Q: The target is a YbhB/YbcL family Raf kinase inhibitor-like protein from Lactobacillus.

Target: MKIEVPTMNGYLFDRYGKFAPADQKIEGKPSRSFPIFVSDVPKDAKALAVYFHDYDSVPVCGFTWIHWLAANLPVKDIPADISQYHQNIDFVQGYNSNISKFLPKDSRPVLGYTGPMPPDKTHNYSLTVYALDHELELKDGYYLNFPLTKVGLYLENSIV

Starting nanobody, numbered sequentially: DVQLQASGGGSVQAGGSLRLSCVASQNVSSFYAVGWYRQVPGSQRERVALILYDEIYYAGSVEGRFTISRDNAKNSIYLQMNNLKPEDSAVYYCRANYDREYWGQGTQVTVSS

The predicted pose of the binder on its target:
């Protein structure tokens, strides 16, 4: 399985991160998810799962920052903005790190994609896409600690 | 099963143009993704251009020089390649996605300096 995210010289386009237009932000957080191009998928794959996170947050706060969890996506190219506009695709999204009890209890988006907003410098982000041999029994608001299972794993890292 | 027939490849001098065509056996309006990929021997196949729903994505190396389009009335997908360079030499494959991905047989493009 091969995955690709459109980038410019290893950087996400502005519309998916800190410099997104205001109409593509919710509570100041970028809400437009990037597309994921998927090819050469294992023939026994039944679903995709997505895990997008900031590893460069570990030196800052001691843990990785989760920007997007999604599961039970169809084994197809993933369109832009699917986090907000599902394109009639039935899939589930997990909590991003805005759910943390260590943050102010405000109306921040806690479900689905929240784009990169590195506070100090360019951060390196990791995108992992799992090819699953079955759909997972998950609901919206699942946590990362749900075990993901076999069938062809592709790992890809994007720099923002 | 969807069948894709690619054509329009050939030899051209650097700075020249070619137009690739891909004819589908089914209505291309039902495909949510259509694209062109290329492969040089010994390398992985790379995306050149992709229409995914309403958005078009080009590889950085071809942006501004190549234009992808589709014509639903002719069940066809095109790649207009302008200002060709020797590094554009490859086998070009059309791809369509409906219930799964389908690939054309490929057409050779050779650009001489």
């Amino acid at each position: 399985m091969k995955i690709e995210v459109p980038t410019m010289n290893g950087y996400l386009f502005d519309r998916y991160g800190k410099f997104a237009p205001a109409d593509q932000k919710i509570e100041g957080k970028p809400s437009r998810s990037f597309p994921i191009f998927v090819s050469d998928v294992p023939k026994d794959a039944k679903a995709l799962a997505v895990y997008f996170h900031d590893y460069d947050s570990v030196p800052v706060c001691g843990f990785t920052w989760i920007h997007w969890l999604a599961a039970n996506l169809p084994v197809k190219d993933i369109p832009a903005d699917i986090s907000q506009y599902h394109q009639n695709i039935d899939f589930v999204q997990g909590y991003n790190s805005n759910i943390s009890k260590f943050l102010p209890k405000d109306s921040r988006p806690v479900l689905g994609y929240t784009g990169p907003m590195p506070p100090d410098k360019t951060h390196n982000y990791s995108l992992t896409v799992y090819a699953l041999d079955h759909e997972l029994e998950l609901k919206d608001g699942y946590y990362l600690n749900f075990p993901l299972t076999k069938v062809g794993l592709y790992l890809e890292n994007s720099i923002v | 099963d969807v069948q894709l027939q690619a054509s329009g490849g050939g030899s051209v001098q650097a700075g020249g143009s070619l137009r690739l065509s891909c004819v589908a056996s089914q209505n291309v309006s039902s495909f949510y993704a259509v694209g062109w990929y290329r492969q040089v021997p010994g390398s992985q196949r790379e995306r050149v251009a992709l229409i995914l729903y309403d958005e078009i994505y080009y590889a950085g190396s071809v942006e501004g020089r190549f234009t992808i389009s589709r014509d639903n009335a002719k069940n066809s997908i095109y790649l207009q390649m302008n200002n060709l360079k020797p590094e554009d030499s490859a086998v070009y494959y059309c791809r369509a996605n409906y219930d799964r991905e389908y690939w054309g047989q490929g057409t050779q493009v050779t650009v001489s300096s």

A: All structures and binding outcomes here are computed predictions, not assay measurements.

Q: The first trial is L52M+N97G. The binder's L52, in CDR2, rests against target F37, D77 and P79, while N97 in CDR3 only grazes D77. What happens?

A: Predicted affinity decreases sharply, and no reliable pose emerges. Methionine may fit less snugly than branched leucine, or glycine may loosen CDR3; the two effects can't be separated.

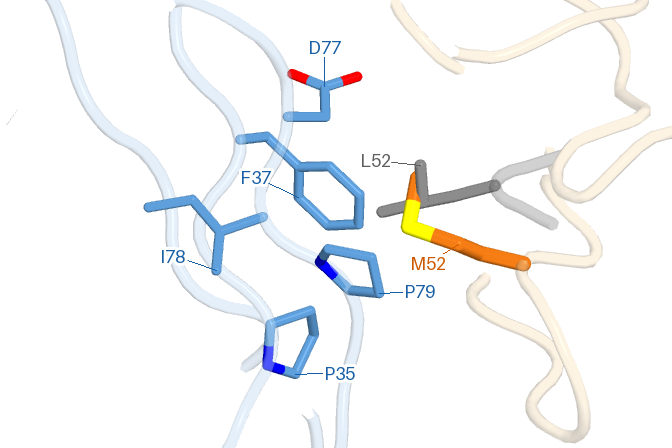
L52M near target F37, D77 and P79, with the old side chain gray, the new one orange and target residues blue. Dashes in these pictures mark polar contacts in a single prediction; the text counts only contacts that most of the models share.

Q: Back on the starting design, what about Y32Q? This CDR1 tyrosine lies against target K76 and hydrogen-bonds to the backbone of D77.

A: There is a large predicted loss, with no dependable pose. Glutamine can hydrogen-bond too, but probably can't replace the ring's broad surface against the lysine.

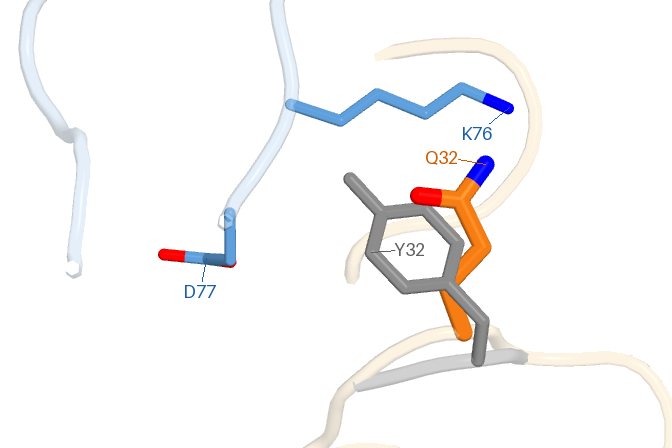
Y32Q, laid onto the earlier pose, beside target K76 and D77.

Q: The binder's E101, in CDR3, hydrogen-bonds to the backbone of target D40, close to that residue's own negative charge. How does E101Y fare?

A: It is expected to reduce affinity greatly, and the binder's placement becomes uncertain. Keeping the backbone hydrogen bond may matter more than relieving the charge repulsion, or the ring may not fit.

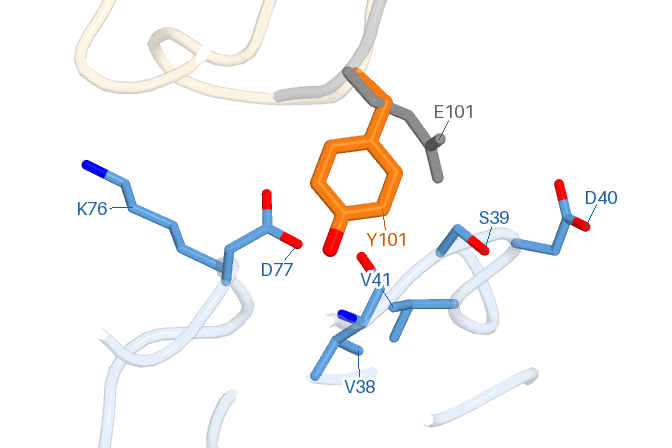
E101Y, laid onto the earlier pose, near target S39 and D40.

Q: Next is A33T+Y53W+D54G. The binder's A33 in CDR1 just brushes target D77. In CDR2, Y53 touches P79 and D54 has no consistent partner.

A: Predicted affinity increases, making this the best design so far. T33 sits against D77 and hydrogen-bonds to it, W53 reaches Q87 and I89 as well as P79, and G54 still has no lasting contact. A hydroxyl suits aspartate and tryptophan offers more surface, but no single swap can take the credit.

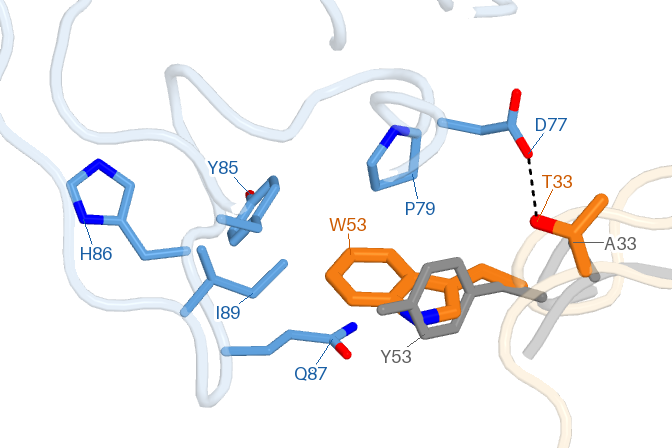
A33T and Y53W with target D77, P79, Q87 and I89.

Q: In that design, the binder's N97 leans on target K76. What does N97V do?

A: It is predicted to stabilize the complex and is carried forward. V97 touches the same lysine, so the contacts alone don't explain it. Valine may better suit the hydrocarbon stretch of the lysine side chain.

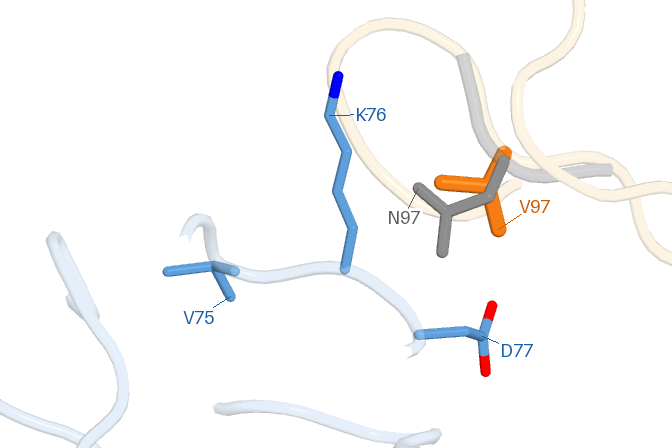
N97V beside target K76 and D77.

Q: The binder's Y57, in CDR2, covers target P6, P35 and F37. What follows from Y57N?

A: Predicted affinity decreases, so tyrosine stays. N57 touches F37 but neither proline. Aromatic rings pack well against proline, and a small polar amide probably can't span this patch.

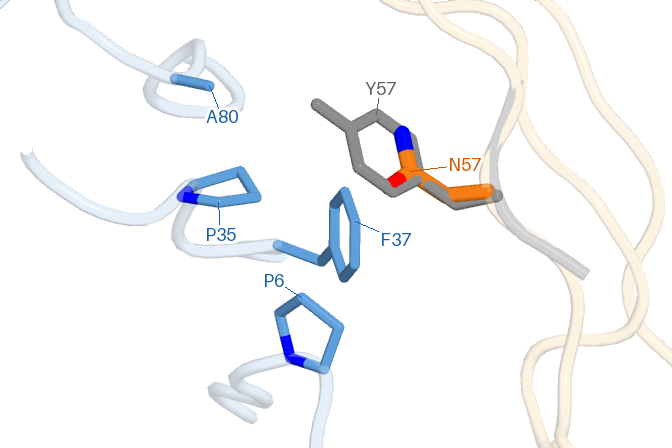
Y57N near target P6, P35 and F37.

Q: Now W53A+Y98L. The binder's W53 contacts target P79 and I89, and Y98 in CDR3 hydrogen-bonds to K76 through its backbone.

A: The pair brings a predicted gain and becomes the best design so far. A53 touches only P79, L98 keeps the backbone bond, and the binder's Y32 now also rests on D77. Shedding bulk may let the loops settle better, though either swap could be responsible. A large ring at 53 appears dispensable.

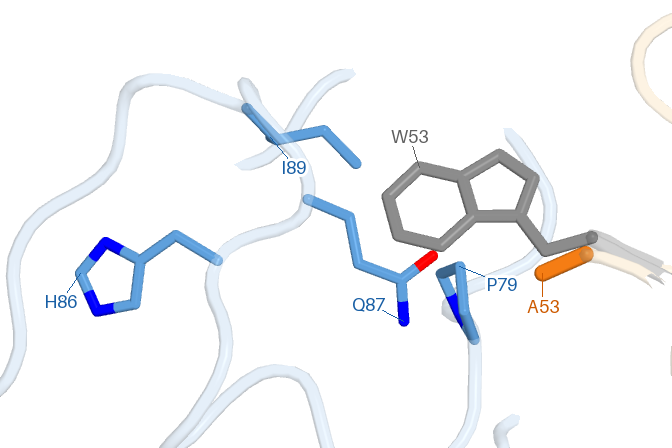
W53A near target P79, Q87 and I89.

Q: What about T33K+R95F+E101R? The binder's T33 hydrogen-bonds to target D77. R95, in CDR3, forms a salt bridge with D77 and a hydrogen bond to the V38 backbone. E101 touches S39 and bonds to the D40 backbone.

A: A steep predicted loss results, without a trustworthy pose. Positive charges near aspartates might seem attractive, but three polar contacts are disturbed at once, and phenylalanine can't form either of arginine's bonds. The share of each swap is unknown.

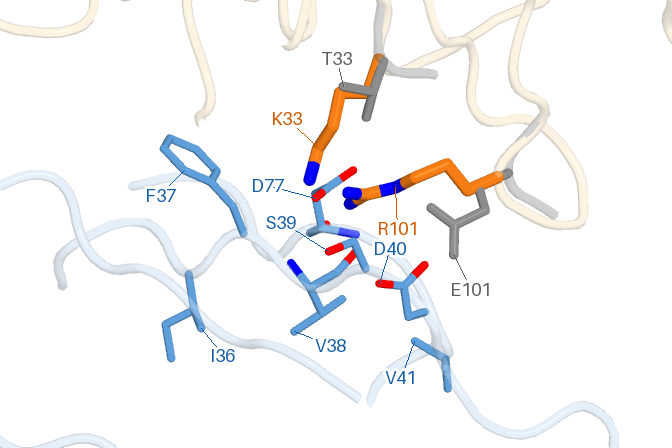
T33K and E101R, laid onto the earlier pose, near target S39, D40 and D77.

Q: Then there is L50W+L52N+R95I. The binder's CDR2 leucines both meet target F37, L52 also meets D77 and P79, and R95 bonds to V38 and D77.

A: These are predicted to destabilize the complex severely, and no clear binding mode remains. Tryptophan could crowd F37, asparagine offers less nonpolar surface, and isoleucine can't make a salt bridge. Any of these might suffice.

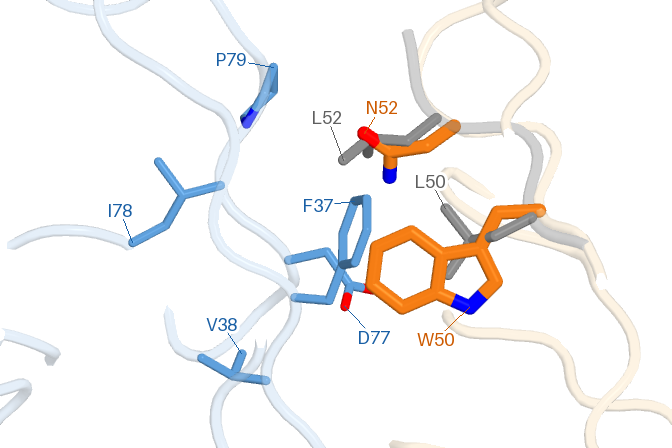
L50W and L52N, laid onto the earlier pose, near target F37, D77 and P79.

Q: How about L52Y+L98I? The binder's L52 lies among target F37, D77 and P79, and the backbone of L98 bonds to K76.

A: Predicted affinity decreases steeply, leaving the pose in doubt. Tyrosine may be too large for leucine's place, or isoleucine, branching next to the backbone, may shift CDR3.

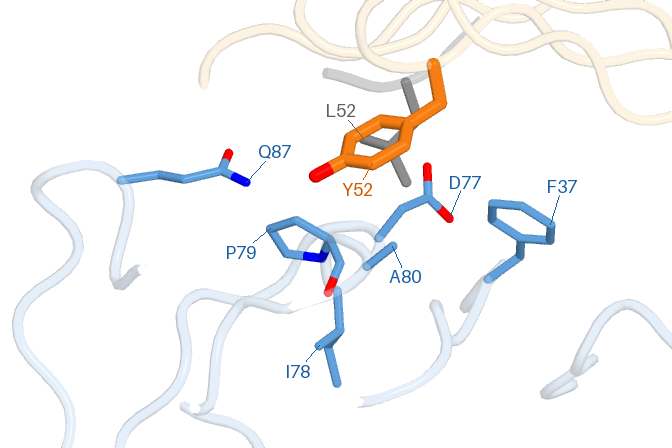
L52Y among target F37, D77 and P79.

Q: And L50F alone, where the binder's leucine meets target F37?

A: That is expected to reduce affinity markedly, with no convincing pose. Two aromatic rings can pair well, but this site probably lacks the room or the right angle. Being hydrophobic doesn't seem to be enough.

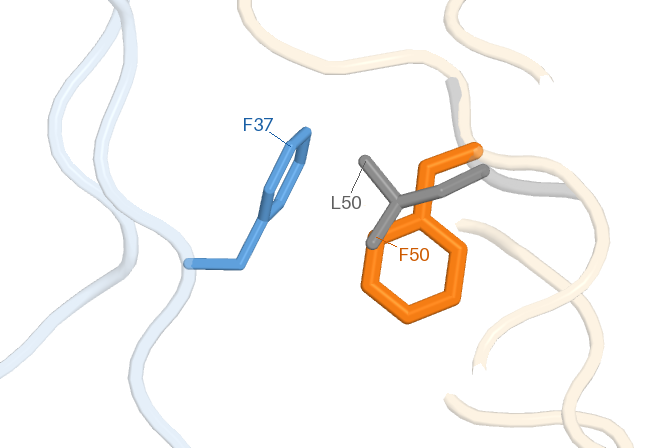
L50F beside target F37.

Q: R95D+L98Y alters the binder's arginine that bonds to target V38 and D77, and the leucine whose backbone bonds to K76. What is the result?

A: A large predicted loss, and the complex can't be modelled with confidence. Earlier designs accommodated Y98, so suspicion falls on D95, which would face D77 with a like charge. That swap isn't tested alone, though.

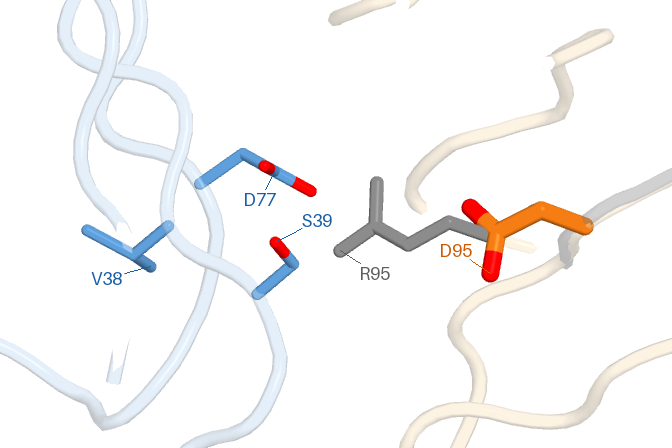
R95D, laid onto the earlier pose, near target V38 and D77.

Q: Take T33S+L50Q. The binder's T33 touches and hydrogen-bonds to target D77, and L50 rests on F37.

A: Predicted affinity decreases greatly, and the docking is uncertain. Serine keeps the hydroxyl but loses a methyl, while glutamine puts a polar group against a nonpolar ring. The latter seems the harsher change, but either could contribute.

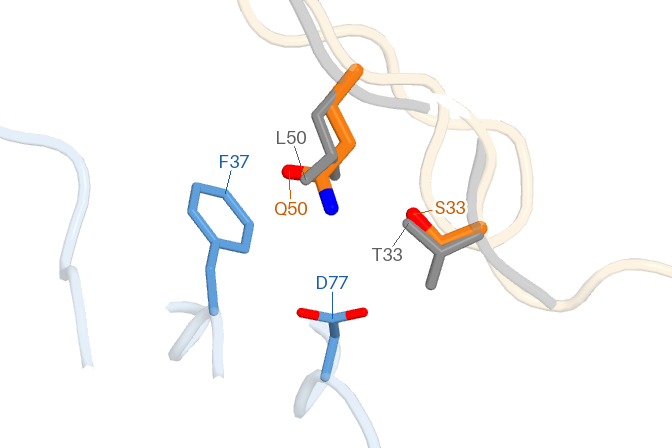
T33S and L50Q, laid onto the earlier pose, with target F37 and D77.

Q: What of T33I+L52N? Both binder residues touch target D77, T33 with a hydrogen bond, and L52 also touches F37 and P79.

A: The pair is predicted to destabilize the complex strongly, with no credible pose. Isoleucine lacks the hydroxyl for D77, and asparagine probably suits F37 and P79 poorly. The damage can't be assigned to just one.

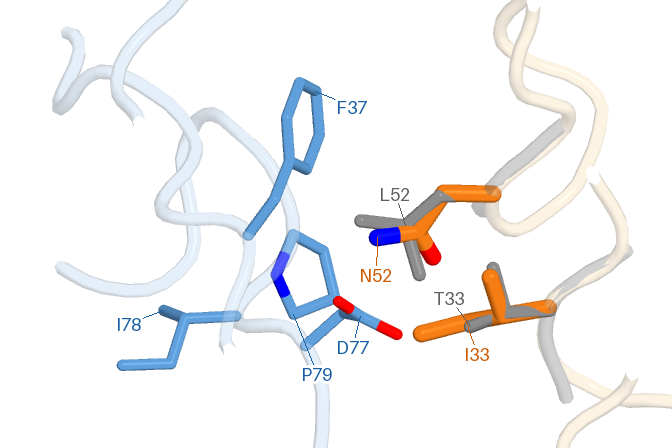
T33I and L52N, laid onto the earlier pose, near target F37, D77 and P79.

Q: Consider Y32R+L98F. The binder's Y32 lies against target K76 and D77 and bonds to the D77 backbone, while L98 makes its backbone bond to K76.

A: The predicted loss is large, and the pose is unresolved. As with Y32Q, the ring at 32 is gone, and arginine may also repel K76. F98 could contribute too.

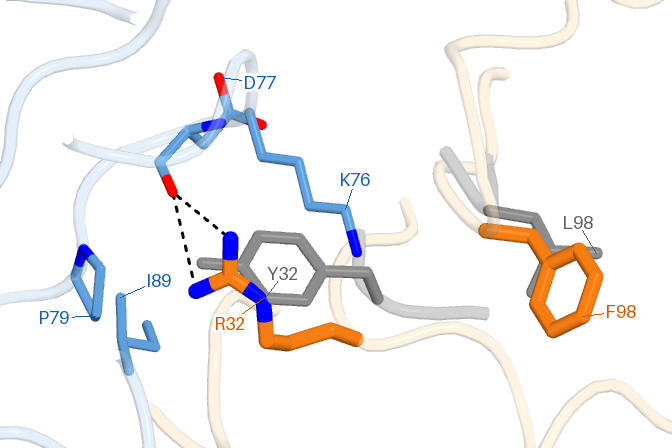
Y32R and L98F near target K76 and D77.

Q: Which design is best overall?

A: The one carrying A33T+Y53A+D54G+N97V+Y98L. Its predicted affinity is far higher than the start's, although confidence in the modelled interface is only moderate.

Its sequence: DVQLQASGGGSVQAGGSLRLSCVASQNVSSFYTVGWYRQVPGSQRERVALILAGEIYYAGSVEGRFTISRDNAKNSIYLQMNNLKPEDSAVYYCRAVLDREYWGQGTQVTVSS

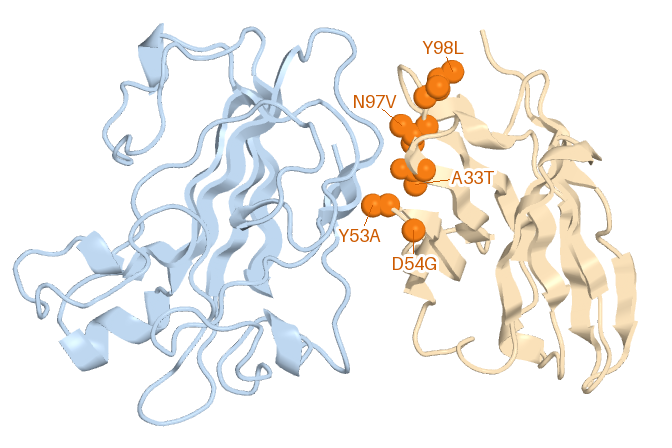
The final complex, with the target pale blue, the binder pale orange and side chains that differ from the start as orange spheres.

Q: So what does this target want from a binder?

A: On the nonpolar patch formed by target F37 and prolines P6, P35 and P79, the predictions favor leucines at binder positions 50 and 52 and a tyrosine at 57, with alanine sufficient at 53.

Around target K76 and D77, they favor tyrosine at 32, threonine's hydroxyl at 33, arginine's salt bridge at 95, a compact nonpolar valine at 97 and a backbone hydrogen bond from 98. The binder's E101 bonds to the D40 backbone, and framework R47, never varied, pairs with target E4.

They argue against bulkier or polar residues at 50 and 52, removing the rings at 32 and 57, and replacing R95 or E101. The evidence is clearest for 32, 50, 57, 97 and 101, each changed alone; the preferences at 33, 52, 53, 95 and 98 rest on combined swaps.